An arginine on a loop of the DUF222 domain-containing protein from Mycobacteriaceae marked one edge of the binding site, its positive charge set beside a helical surface of leucines, alanines and glutamines. Facing it was a three-helix minibinder of 86 residues. All structures and binding outcomes described here were computed by a predictive model, not measured.

Target sequence: MLRYLDVLSDEFSCEVGSGGGLDGAPLRTVRNMTAPLSGALTNAENDLRTAKSEADPHRQGQYARSAVDAAAEASLDAGASAEERERAQSVLQSALTMIPGSLLREAQSILTTARSETDPHKRRELARSALAKAREAAGRREVTDEERAQARQVIGSARMMSNTTVEAEIRQRSMEREREREVPDVAL

Starting binder: DSSAKFKKVLKRFLEYLRKAEEAEEKLPPKKKEKFEKKLKEIFKNLKKILKKYKKDGSSSSPSPRKDLIRAFKDLTALFNEIKNSQ

Modelled complex:
Amino acid sequence: MLRYLDVLSDEFSCEVGSGGGLDGAPLRTVRNMTAPLSGALTNAENDLRTAKSEADPHRQGQYARSAVDAAAEASLDAGASAEERERAQSVLQSALTMIPGSLLREAQSILTTARSETDPHKRRELARSALAKAREAAGRREVTDEERAQARQVIGSARMMSNTTVEAEIRQRSMEREREREVPDVAL
Amino acid sequence: DSSAKFKKVLKRFLEYLRKAEEAEEKLPPKKKEKFEKKLKEIFKNLKKILKKYKKDGSSSSPSPRKDLIRAFKDLTALFNEIKNSQ
Repeated sequence: MLRYLDVLSDEFSCEVGSGGGLDGAPLRTVRNMTAPLSGALTNAENDLRTAKSEADPHRQGQYARSAVDAAAEASLDAGASAEERERAQSVLQSALTMIPGSLLREAQSILTTARSETDPHKRRELARSALAKAREAAGRREVTDEERAQARQVIGSARMMSNTTVEAEIRQRSMEREREREVPDVAL
Repeated sequence: DSSAKFKKVLKRFLEYLRKAEEAEEKLPPKKKEKFEKKLKEIFKNLKKILKKYKKDGSSSSPSPRKDLIRAFKDLTALFNEIKNSQ
């Protein structure tokens, strides 16, 4: 791995330092910066703040992902100060850690809706949607062990609901075939 | 030239990639193998992006920078995963 970084660095006339390029932590001399924050950093911080206060898990996930995009842009901005890049990286890390939880809350909301759905086809589709959201959460790199365990519980509930819905559909079709059995078939 | 901005962005990306490798080195051998594989995938993607940039020469398209930013999101997520594994 490290040899490949050196080869790429040579190829593009870049130096990959082992020193403090990424940890330009502010010392006690963090002083009055007269320049305003960059537009991308400001957007990232606003989106993270909005995501933290958002009650709707779908919108929370949207704001967290928007914060991720803006913070990644700000982190790599050639014109940004080291301090601005460090702030952007902090926002990026925080926003990424919110995404699994927002997906799990969304999956749980979908299951709640599915429990009240009377159409077996719609109910099955809702259960599959919740399953997909929970699986996505469990597959996220930033997922915690607690969130992974929660995802497994949601996945189990969604699969059980899907199976119960299939059984209800089978019973319904059996009842329909019983009614049709009393009607003569037309030879075709 | 116009590539000066891209080279600076790439230098920062490579510095982060090195930090992720250093954090992975501190993990137990079993976990280390898992994350080494994932870091290699990020490295392969980076090589693909750089190949595309060399081919285009003049960067009138934002595509290589956009791809690098997308790869950086993946790298940061992996770094968080490594930290959570300790």

The binder's third helix ran from target D69 and E73, across L92 and L96, to that arginine, R141. Its first helix lay against target L76, A78 and R85, and its second met the target's N-terminal region. Each step was compared with the reference, the best design up to that point.

## Step 1: position 77

With A to Q at position 77, predicted binding went down. Binder A77, on the third helix, had rested against target L96 and R141, whereas the variant could not be placed reliably. The longer, polar side chain may have fitted poorly there. The starting design remained the reference.

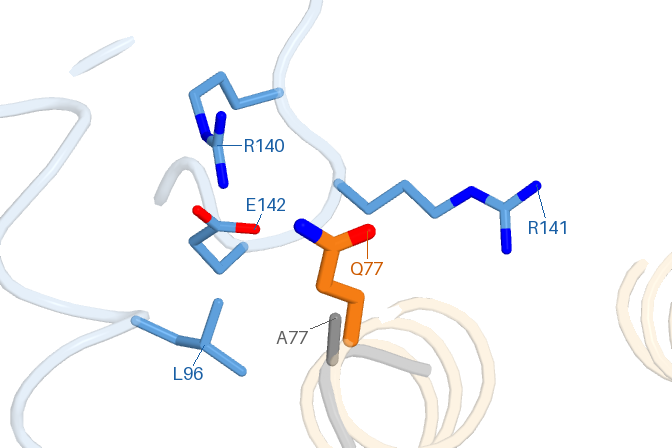
A to Q at position 77, with the old side chain gray, the new one orange, and target L96, R140, R141 and E142 blue. The close-ups each come from a single predicted structure, whose polar contacts are dashed; a bond that most other predictions lack is treated as absent in the text.

## Step 2: positions 1 and 50

For the variant with D to S at position 1 and L to V at position 50, predicted affinity improved. Position 1 made no lasting contact in either form. On the second helix, V50 kept leucine's contact with target F12 but not with L8, and binder K54 also left target F12. These losses did not explain the gain. Both swaps were carried forward.

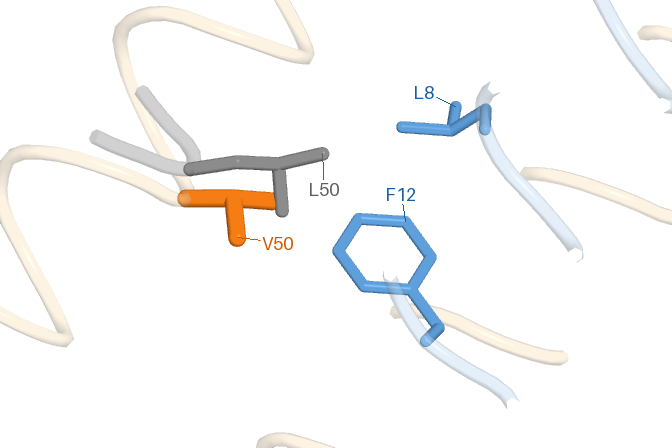
L to V at position 50, beside target L8 and F12.

## Step 3: positions 50 and 78

Once V to H at position 50 and L to E at position 78 were in the sequence, predicted affinity was far lower. Binder V50 had leaned on target F12, and binder L78 had grazed target R141; afterwards no dependable arrangement emerged. Two hydrophobic side chains had become polar, perhaps disturbing the interface or the binder's own fold. Neither swap was kept.

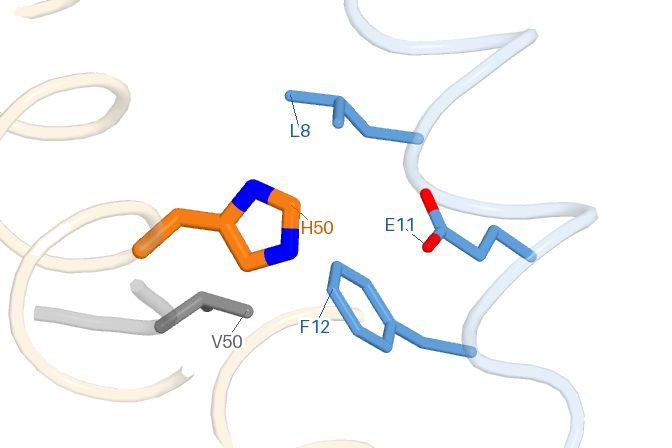
V to H at position 50, near target L8, E11 and F12.

## Step 4: positions 13 and 77

Between the reference and the variant with F to Y at position 13 and A to F at position 77, the better predicted binder was the reference. Position 13 brushed target L76 either way. F77 reached target E142 as well as R141, and binder D74 and N80 gained contacts, but binder K73 lost target A72 and binder T76 lost target L96. Bulk at 77 may have unsettled the third helix, although that swap was not isolated. Both were dropped.

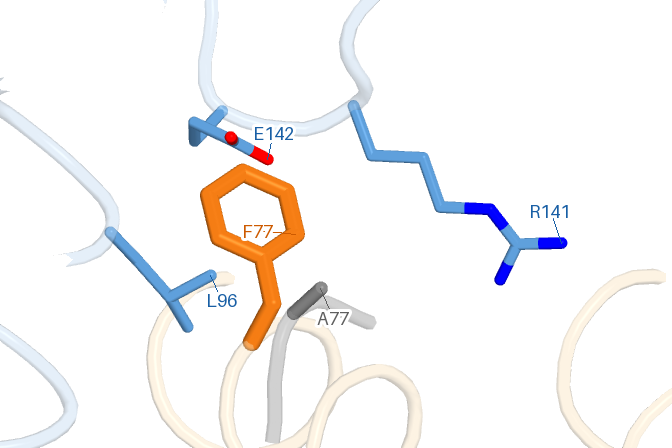
A to F at position 77, with target L96, R141 and E142.

## Step 5: positions 15 and 17

E to G at position 15 with L to F at position 17 moved predicted binding in neither direction. The old side chains had only skimmed target R85 and L5, respectively, and the new ones held no steady contact, so there was probably little to lose. Binder K8 gained a hydrogen bond to the backbone of target A78. The reference stood.

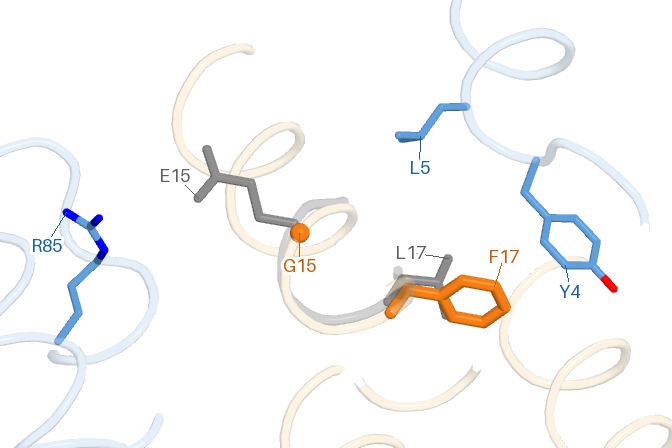
L to F at position 17 and E to G at position 15, with target Y4, L5 and R85.

## Step 6: positions 43 and 79

When F to W at position 43 and F to Y at position 79 were made, modelled binding went down. W43 lay against target Y4 and L8 as phenylalanine had, and position 79 still grazed target Q93. The unchanged contacts left the decline unexplained, and the swaps were discarded.

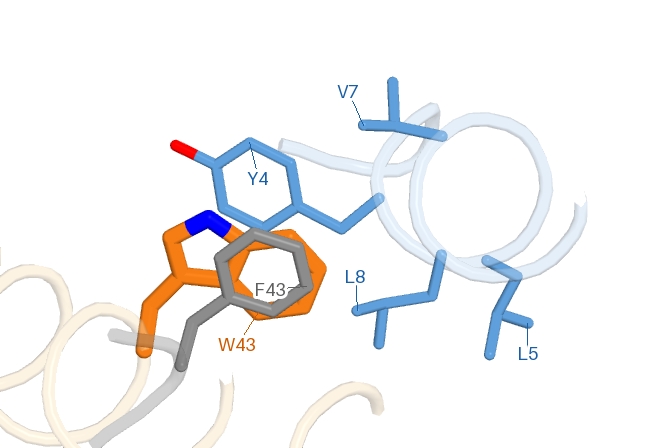
F to W at position 43, among target Y4, L5, V7 and L8.

## Step 7: positions 10 and 16

For the variant with L to F at position 10 and Y to L at position 16, predicted affinity declined sharply. On the first helix, L10 had met target F12 and Y16 had met target Q89. The variant had no reliable placement, so added bulk at 10 and the missing ring at 16 were both possible causes. Neither swap survived.

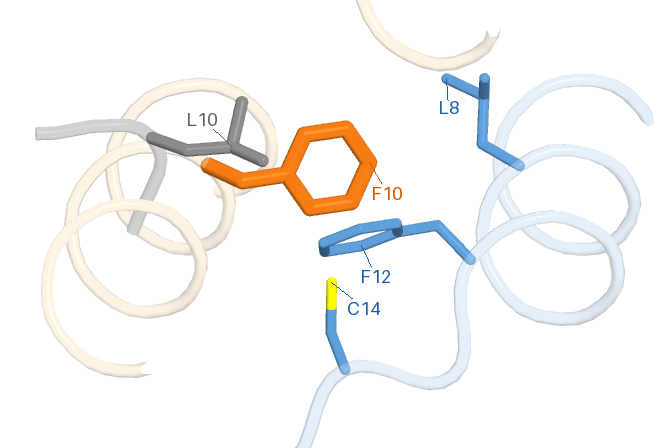
L to F at position 10, near target L8, F12 and C14.

## Step 8: position 12

Once R to F at position 12 was in the sequence, predicted affinity was far higher. Binder R12 had donated a hydrogen bond to the backbone of target A78, but had also pressed against target R85, another positive charge. Phenylalanine packed against both. It probably relieved the repulsion while offering an aromatic face, a good partner for arginine.

Elsewhere, binder V9 reached target A78, binder E36 formed a salt bridge with target R3, and binder R65 hydrogen-bonded to the backbone of target L76, while binder F72 lost target A72. This variant became the reference.

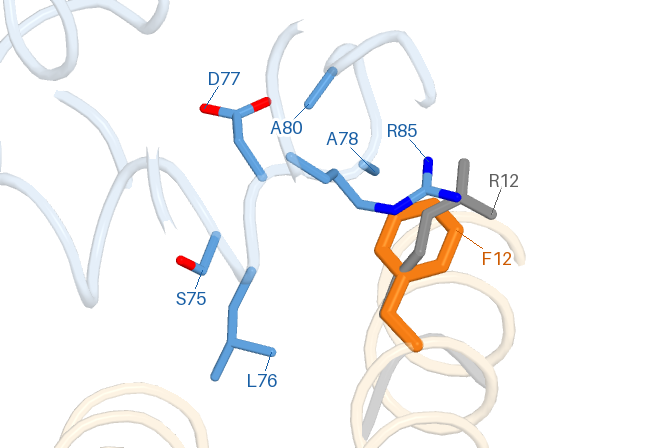
R to F at position 12, the old binder overlaid on the new pose, with target L76, D77, A78 and R85.

## Step 9: positions 3 and 9

Of the reference and the variant with S to T at position 3 and V to R at position 9, neither was predicted to bind better. Position 3 stayed off the interface. R9 kept target L76, lost A78 and hydrogen-bonded to the L76 backbone, while binder R65 lost its own bond to that backbone. Binder F12 also reached target L76. The exchanges apparently balanced, and the reference was retained.

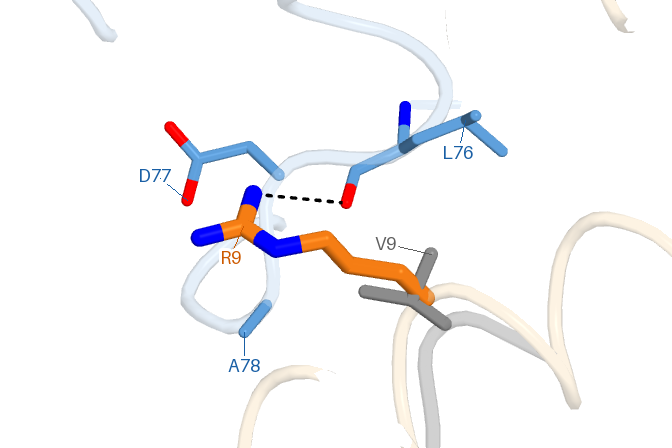
V to R at position 9, beside target L76, D77 and A78.

## Step 10: position 77

A to Q at position 77, now made in the newer reference, sent predicted binding steeply downward. Q77 touched target L96 in addition to R141, and binder N84 bonded to the backbone of target E142, but the salt bridge from binder E36 to target R3 disappeared. The local contacts alone did not explain the fall. Together with steps 1 and 4, it suggested that this spot had room for only a small residue. Alanine stayed.

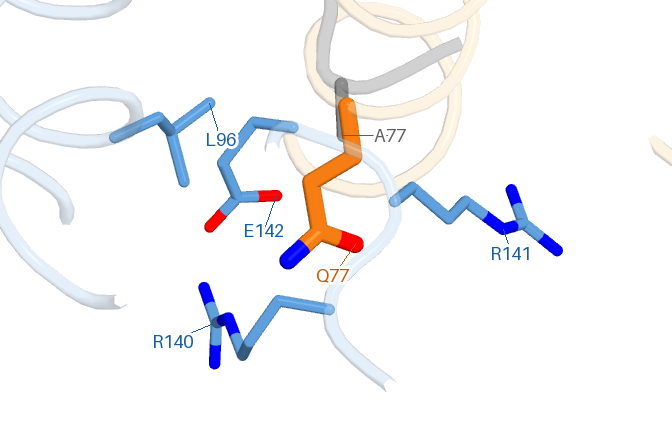
A to Q at position 77, with target L96, R140, R141 and E142.

## Step 11: positions 79 and 80

With F to Q at position 79 and N to L at position 80, predicted binding went up. Position 79 remained marginal, brushing target Q89 as well as Q93. N80 had touched target Q93 and hydrogen-bonded to its backbone; L80 gave up that bond but nestled among target Q93, L96, T97 and E142. Binder F72 regained target A72 and binder N84 bonded to the target E142 backbone, while binder Y16 and T76 lost contacts with target Q93. Leucine's broader nonpolar packing was a plausible cause, though the swaps were not separated. Both entered the reference.

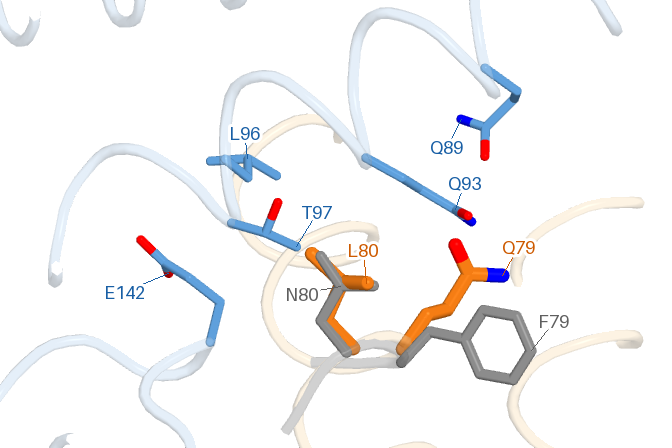
N to L at position 80 and F to Q at position 79, with target Q89, Q93, L96, T97 and E142.

## Step 12: positions 43 and 72

For the variant with F to K at position 43 and F to M at position 72, computed affinity held steady. K43 gave up the contacts with target Y4 and V7. M72 lost target L92 but kept A72, S75 and L76, and binder Y16 gained packing and a backbone hydrogen bond at target S75. Methionine may have covered enough of this largely nonpolar patch. The swaps were not adopted.

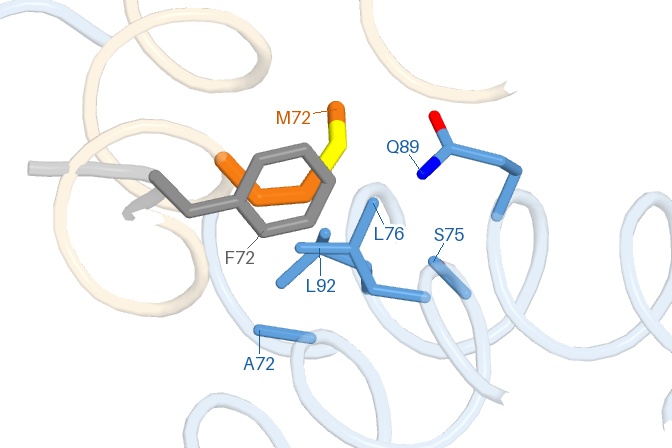
F to M at position 72, among target A72, S75, L76, Q89 and L92.

## Step 13: positions 2 and 76

Once S to A at position 2 and T to A at position 76 were in place, expected affinity was essentially unchanged. Position 2 had no regular partner. Binder T76 had hydrogen-bonded to target Q89 and touched L92 and L96; alanine kept only L92, and the binder shifted on the target. The hydrogen bond thus seemed dispensable. The reference stayed as it was.

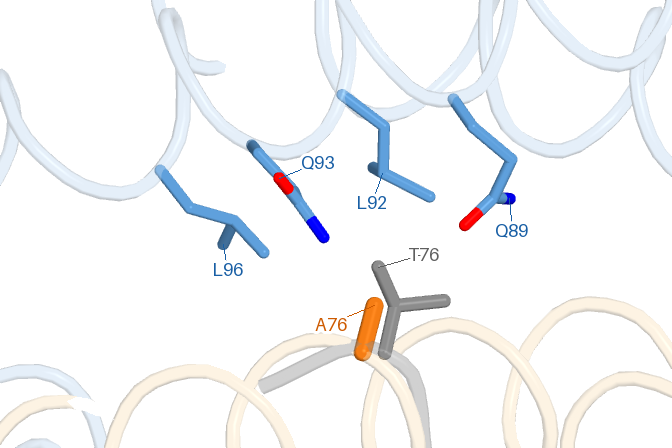
T to A at position 76, with target Q89, L92, Q93 and L96.

## Step 14: positions 14 and 81

Against the variant with L to M at position 14 and E to I at position 81, the reference was the better predicted binder. M14 touched target L5 as well as L8. Binder E81 had formed a salt bridge with target R141, whereas I81 lay against target E142, which lost its contacts with binder L80 and N84. Removing the charge pair was a likely cost, though it was not tested alone. Both swaps were rejected.

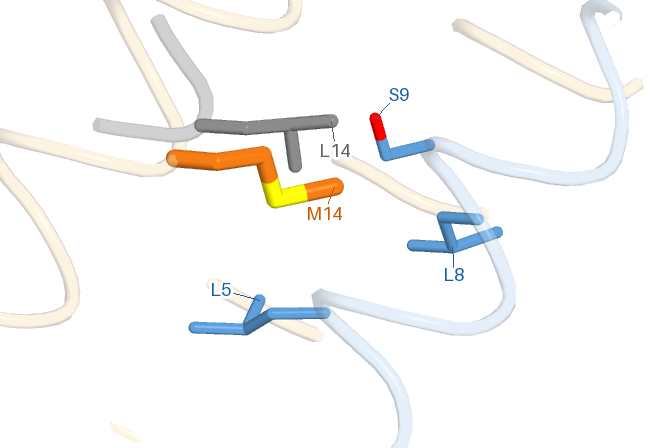
L to M at position 14, beside target L5, L8 and S9.

## Step 15: positions 10 and 78

L to V at both positions 10 and 78 moved predicted binding neither up nor down. Position 10 had no steady contact before or after, and V78 settled against target R141, which leucine had only grazed. Smaller side chains that stayed hydrophobic appeared tolerable, but they were not carried forward.

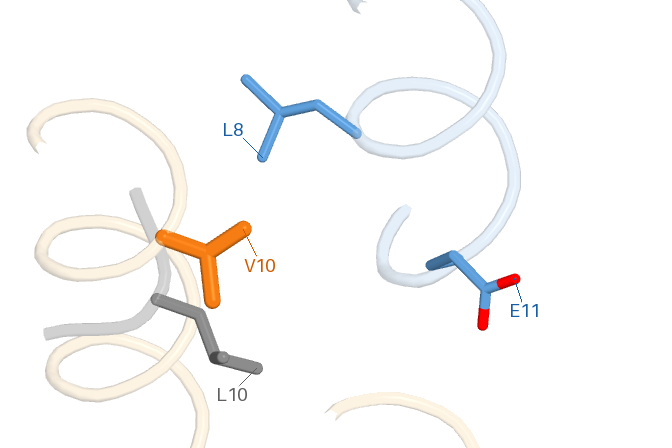
L to V at position 10, near target L8 and E11.

## The resulting design

The best design was the reference from step 11, predicted to bind far better than the start, with a confidently modelled interface. Its new residues were S1, F12, V50, Q79 and L80.

Final binder: SSSAKFKKVLKFFLEYLRKAEEAEEKLPPKKKEKFEKKLKEIFKNLKKIVKKYKKDGSSSSPSPRKDLIRAFKDLTALQLEIKNSQ

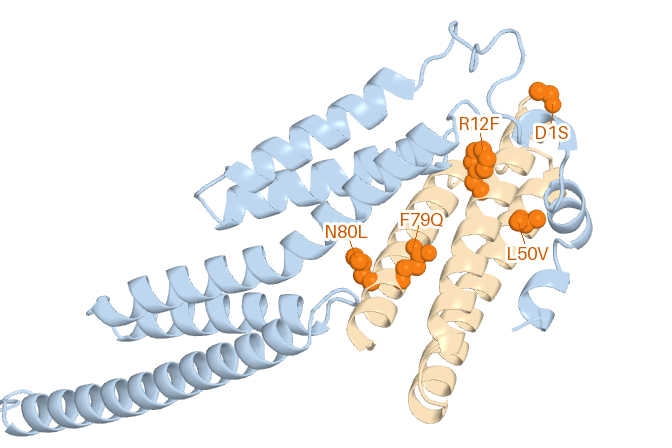
The final complex, with the target pale blue, the binder pale orange and the side chains that differ from the start as orange spheres.

## What the predictions favored

The modelled interface rested mainly on the binder's first and third helices. The clearest preference was for phenylalanine over arginine at position 12, facing target R85. On the third helix, the predictions favored a small residue at 77 and, on the evidence of paired swaps, leucine at 80 against target L96 and T97 and an acidic residue at 81 against target R141. A hydrophobic residue at 72 covered target A72 and L76, while binder R65 and K73, never varied, paired with target E73 and D69.

The predictions argued against a positive charge at 12 and bulk at 77. Less certainly, because the swaps came in pairs, they disfavored polar residues at 50 and 78, larger aromatics at 43 and 79, and phenylalanine at 10 combined with loss of the tyrosine at 16.